The target is pyridoxamine 5'-phosphate oxidase.

Target sequence: MSTSSSTPRMAEVSGAEALWLLEGAELGRLVFVQRDVAVVRPARHVWEYGRLIVRTPVQPAVVPLSASYHADDIQQATGTGWTVTATGPAEVINDPDEAAHYRRTLPGWTHGPHDTVVRIHPQTVTGFRLVRGTERR

Starting nanobody, numbered sequentially rather than by an antibody scheme: QVQLVESGGGLVRTGGSLRLSCAASGSLSDDYIMKWYRQAPGLQREWIATIFLDGRTYYASSVEGRFTGSRENEETVYLYLNNLEPEDTAVYYCEVYDYWKSESYWGQGTQVTVSS

Every structure and outcome here is a computed prediction, and none comes from measurement.

What does G55→S do in the binder's CDR2?

Prediction: The mutant scores below the starting design, which remains the running best. Neither residue holds a steady contact with the target. Binder W100 gains contacts with target W47 and G50, so the contacts do not explain the decline.

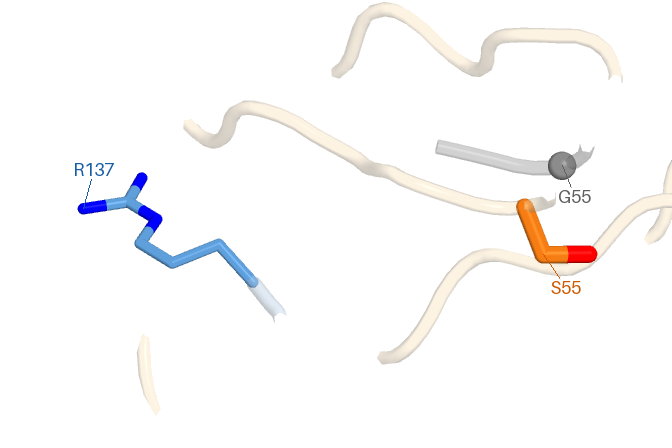
G55→S near target R137, with the old side chain in gray, the new one in orange and the target in blue. In every panel, a dashed line is a polar contact in that particular model; the discussion ignores those that don't recur across predictions.

How does D54→N, also in CDR2, fare?

Prediction: Predicted affinity increases, and the mutation is carried forward. Binder D54 places a negative charge close to target E17. Asparagine is similar in size but neutral, and it makes a backbone hydrogen bond with target R137. Relief of the repulsion is a likely reason for the gain, and the new bond may help.

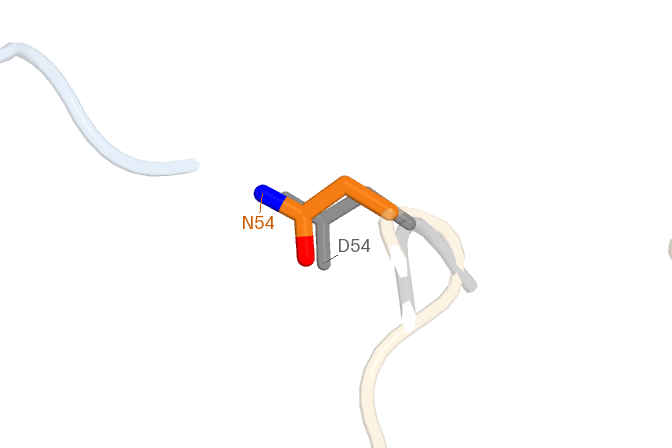
D54→N, with no target residue near enough to be drawn.

What follows from T50→L in CDR2?

Prediction: Computed binding goes down sharply. Binder T50 both touches target W20 and hydrogen bonds to it, whereas leucine offers only packing. The binder's framework W47 also loses target W20, and binder Y58 stops packing against target E17 and L21. The larger side chain may crowd its neighbours.

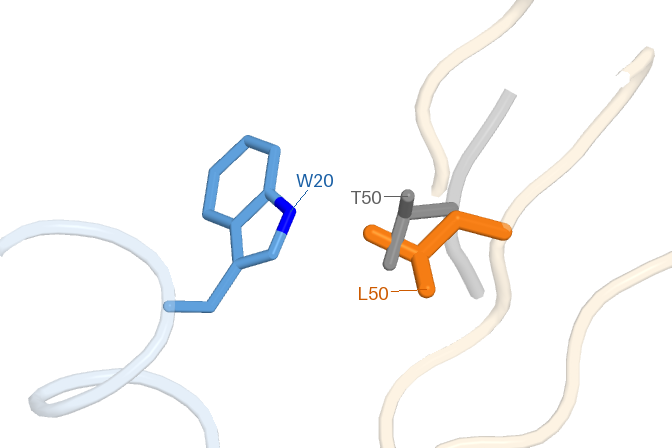
T50→L beside target W20.

What is the effect of K35→Q in CDR1?

Prediction: This mutant scores far below the running best. Binder K35 only grazes target W20, yet with glutamine the nanobody cannot be placed reliably on the target. So slight a contact does not explain so large a loss.

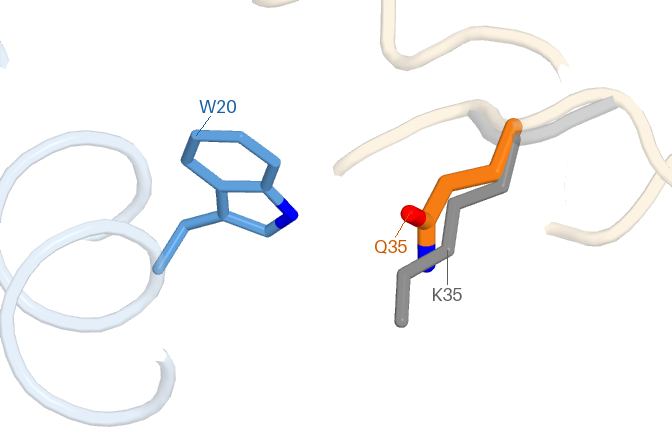
K35→Q and target W20, with the mutant overlaid on the earlier design's pose.

How does the design respond to F52→K in CDR2?

Prediction: The mutation is predicted to be very damaging. Binder F52 lies against the target's helical residues A16, E17 and W20, and the mutant has no dependable binding arrangement. Lysine could in principle pair with E17, but a flexible, charged chain seems a poor substitute for a flat, nonpolar ring here.

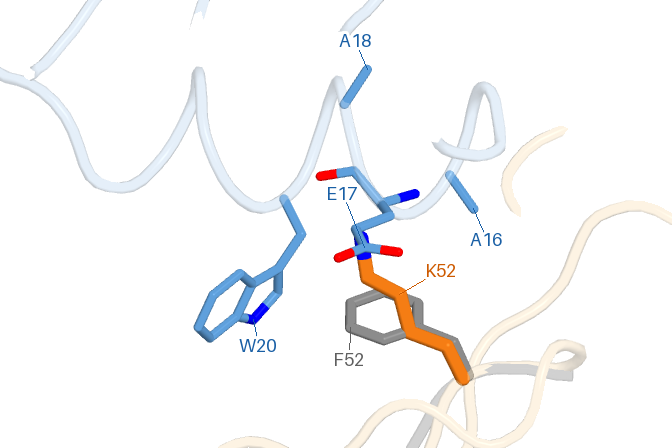
F52→K superimposed on the earlier pose, with target A16, E17, A18 and W20.

What happens with Y58→R in CDR2?

Prediction: Predicted affinity decreases steeply. Binder Y58 hydrogen bonds to target E17 and rests against E17, W20 and L21. Arginine retains only the W20 contact and brings its positive charge near target R129. New packing by binder I33 and Y99 apparently cannot offset the lost contacts and the likely repulsion.

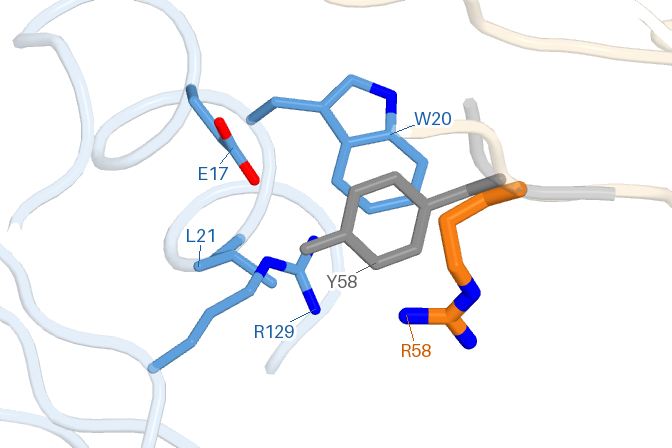
Y58→R among target E17, W20, L21 and R129.

What does Y99→I do in CDR3?

Prediction: Computed binding goes up, and the running best becomes D54→N + Y99→I. Binder Y99 contacts target L19, W20, E23 and W47, with a hydrogen bond to E23. Isoleucine keeps the three hydrophobic partners and adds a backbone hydrogen bond with target W47. Binder Y97 takes over the bond to E23, and binder I33 now reaches W20.

In exchange, binder T50 loses its hydrogen bond to W20, and binder W100 leaves target P122 and V125. A plausible reading is that compact, nonpolar isoleucine suits the hydrophobic patch while letting a neighbour serve the glutamate.

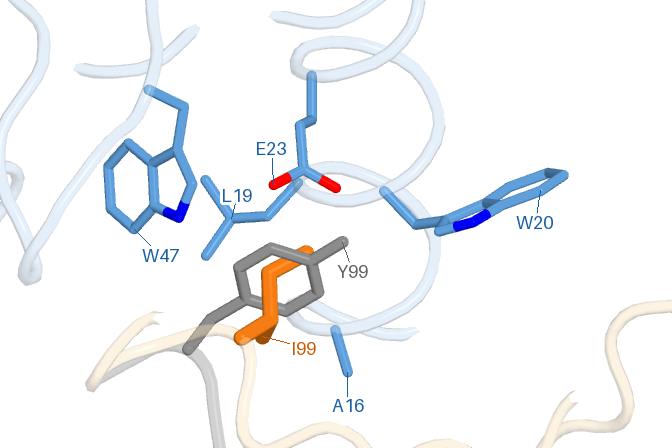
Y99→I with target A16, L19, W20, E23 and W47.

How does Y97→F in CDR3 compare?

Prediction: It scores below the running best. Binder Y97 packs against target E23 and hydrogen bonds to it, while phenylalanine, lacking the hydroxyl, hardly reaches it. Binder I99 also trades target W20 for A16. The comparison suggests that the hydroxyl's bond to E23 is useful.

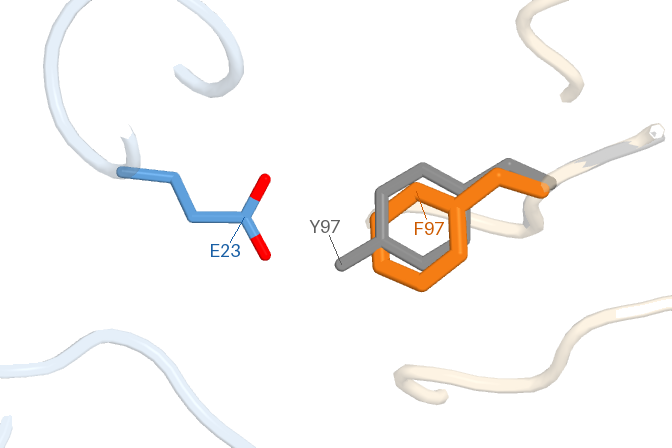
Y97→F beside target E23.

And the same exchange in CDR2, Y58→F?

Prediction: There is a large decrease in predicted affinity. The binder's ring still meets target E17 and W20 and now touches R129, but the hydrogen bond to E17 and the contact with L21 are gone. Binder W47 loses target W20 as well. Since only a hydroxyl is removed, that group probably anchors this part of the interface.

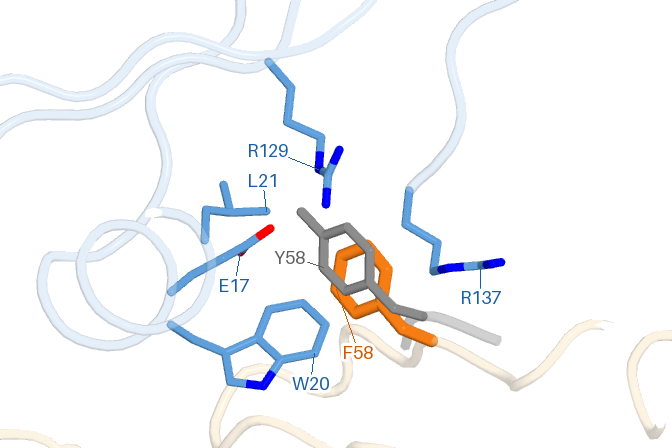
Y58→F with target E17, W20, L21 and R129.

What comes of Y58→D?

Prediction: The mutation is predicted to be damaging. Aspartate gives up the tyrosine's contacts with target E17 and L21 and only brushes W20. The nanobody shifts, with binder W47 and T50 leaving W20 and binder D31 forming hydrogen bonds to target S14 and the G15 backbone. A short acid is presumably a poor partner for E17, though the new bonds may explain why the loss is smaller than with arginine or phenylalanine.

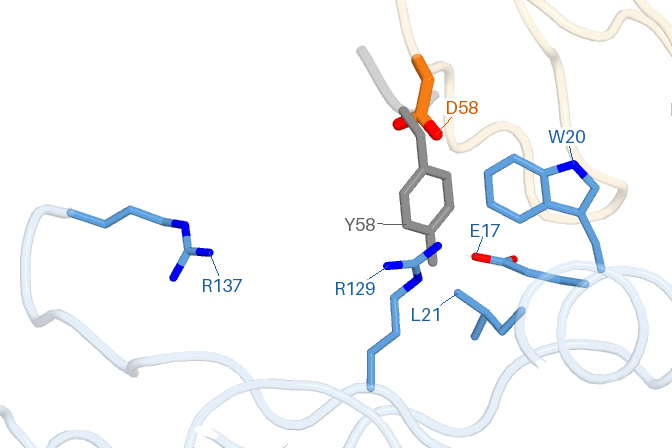
Y58→D among target E17, W20, L21 and R129.

How does D31→W in CDR1 fare?

Prediction: Computed binding goes down a long way. In the running best, binder D31 sits against target A16, but with tryptophan no convincing complex emerges. The bulky ring may not fit beside the target helix, although one substitution cannot separate added size from lost charge.

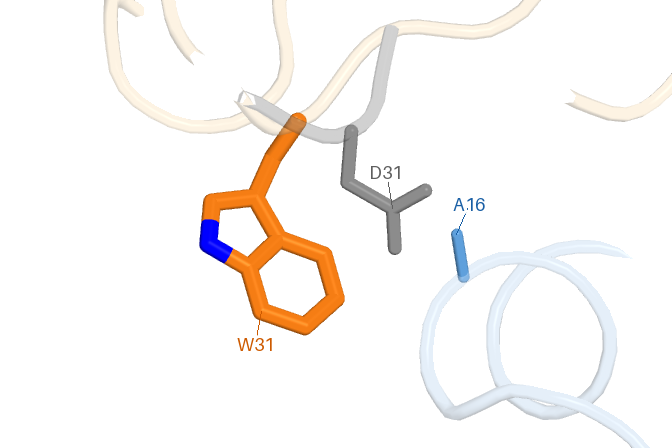
D31→W near target A16, with the mutant placed on the earlier pose.

What is the effect of Y59→F in CDR2?

Prediction: The change is predicted to be tolerated, scoring about level with the running best, and it is not carried forward. Neither ring at binder position 59 has a lasting contact with the target, which fits with this hydroxyl mattering little.

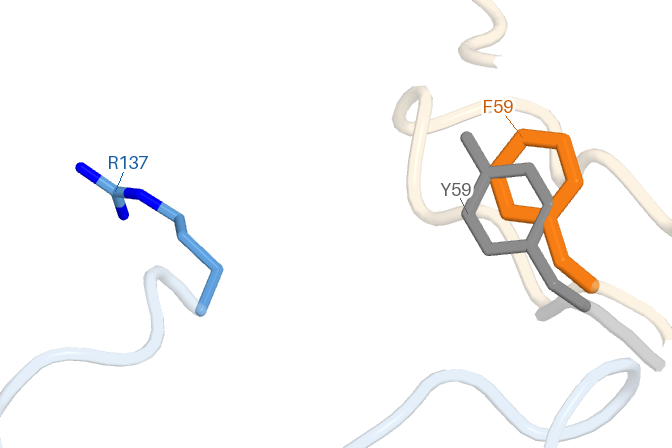
Y59→F with target R137.

What does Y58→H do?

Prediction: The mutant scores far below the running best. Histidine touches target W20 but makes none of the tyrosine's contacts with E17 or L21, and binder W100 loses its hold on target W47 and G50. Histidine can form hydrogen bonds, but its reach is probably too short here. Arginine, phenylalanine, aspartate and histidine all lose both the E17 bond and the L21 contact, which suggests that tyrosine's length and hydroxyl work together.

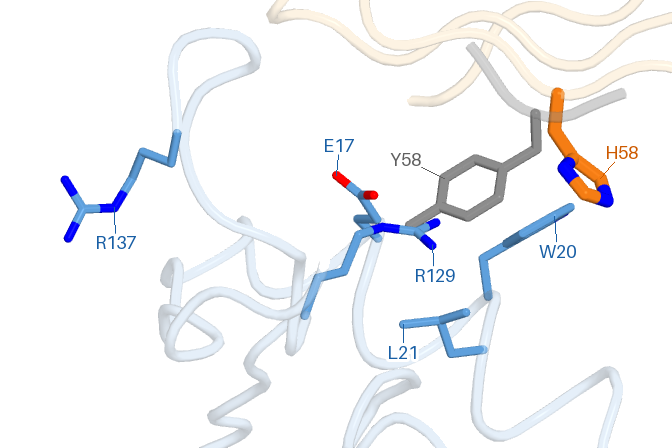
Y58→H alongside target E17, W20, L21 and R129.

What happens with S102→I in CDR3?

Prediction: Predicted affinity decreases greatly. Binder S102 touches target Y49 and hydrogen bonds to its backbone. Isoleucine packs against target W47 and Y49, but its side chain cannot make that bond. Binder W100 also loses its packing on target W47 and G50 and its backbone bond to G50. A small polar residue seems to seat CDR3 against this target loop better than extra hydrophobic surface does.

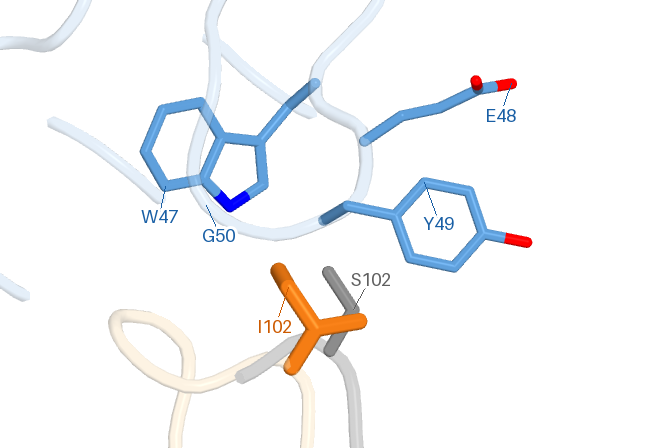
S102→I beside target W47, E48, Y49 and G50.

How does the design respond to F52→Y in CDR2?

Prediction: This mutation is predicted to be severely damaging. Binder F52 contacts target E17 and W20 in the running best, while the mutant's placement is uncertain. Together with the lysine result, this suggests a snug site that accepts a nonpolar ring but not a polar tip.

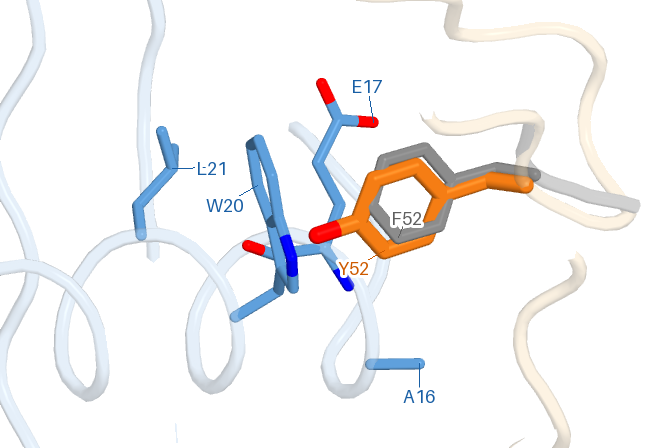
F52→Y overlaid on the earlier pose, with target A16, E17, W20 and L21.

What follows from Y97→D in CDR3?

Prediction: Computed binding goes down heavily. Where binder Y97 bonds to target E23, aspartate finds no steady partner. The nanobody moves, and binder R56, Y58 and W100 lose packing against target E17, L21 and W47, respectively. Aspartate lacks the ring as well as the hydroxyl and may repel E23, which could explain why it fares worse than phenylalanine.

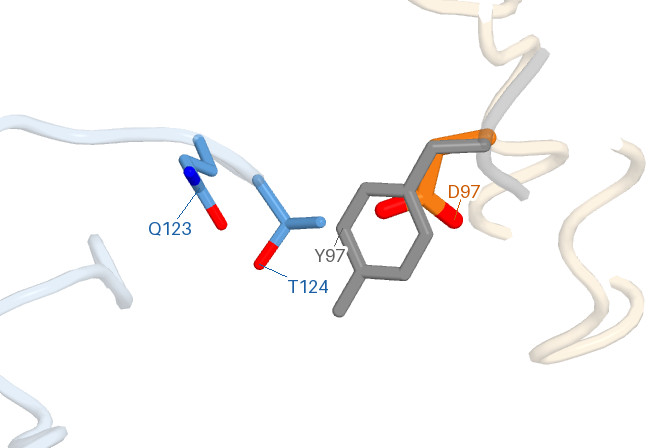
Y97→D with target Q123 and T124, the earlier binder being superimposed on the new pose.

What does I33→E do in CDR1?

Prediction: It scores far below the running best. Binder I33 leans on target W20, and the glutamate mutant yields no trustworthy pose. A negative charge is probably unwelcome against this aromatic surface, on a helix that already carries the acidic E17 and E23.

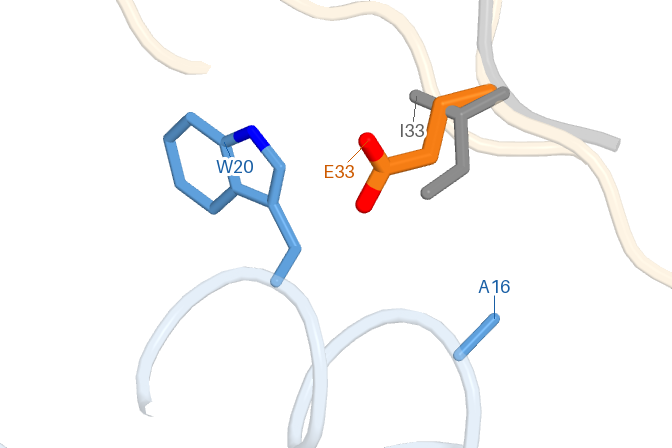
I33→E placed on the earlier pose, with target A16 and W20.

The best design overall is D54→N + Y99→I. It scores far above the starting nanobody, and its interface is predicted with confidence.

Final sequence: QVQLVESGGGLVRTGGSLRLSCAASGSLSDDYIMKWYRQAPGLQREWIATIFLNGRTYYASSVEGRFTGSRENEETVYLYLNNLEPEDTAVYYCEVYDIWKSESYWGQGTQVTVSS

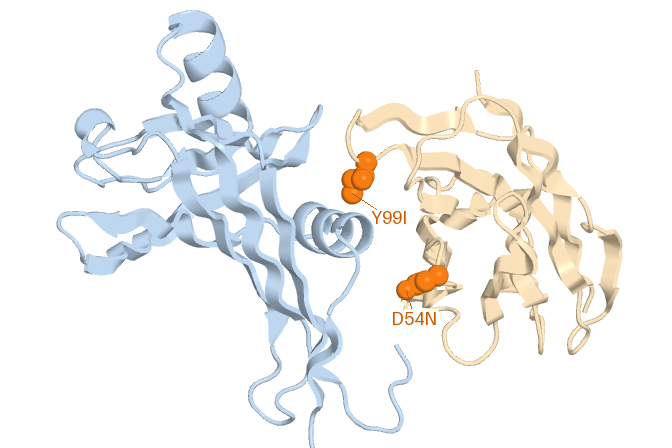
The whole final complex, with the target in pale blue, the binder in pale orange and the side chains of binder N54 and I99 as orange spheres.

The predictions favor a binder that surrounds target W20 with closely fitted, mostly nonpolar side chains and offers hydrogen bond donors to the glutamates on either side. Binder I33, W47, T50, F52, Y58 and I99 all meet W20. Among the residues tried, the preference is for isoleucine at 33, small threonine at 50 and phenylalanine at 52. At 99, isoleucine is favored over tyrosine and also covers target L19 and W47.

For the polar contacts, the predictions favor tyrosines at binder positions 58 and 97, which bond to target E17 and E23, with 58 the more sensitive to losing its hydroxyl. Small, polar S102 bonds to the backbone of target Y49. Binder R56 forms a salt bridge with target E17, and binder W100 packs against target L19 and W47 while pairing its backbone with G50, though neither binder position is tested by mutation.

For predicted affinity, the things to avoid are acidic side chains at binder positions 33, 54, 58 and 97, extra bulk at 31, 50 and 102, and polar or charged tips at 52. Binder K35 and G55 are also best retained, for reasons their contacts do not reveal.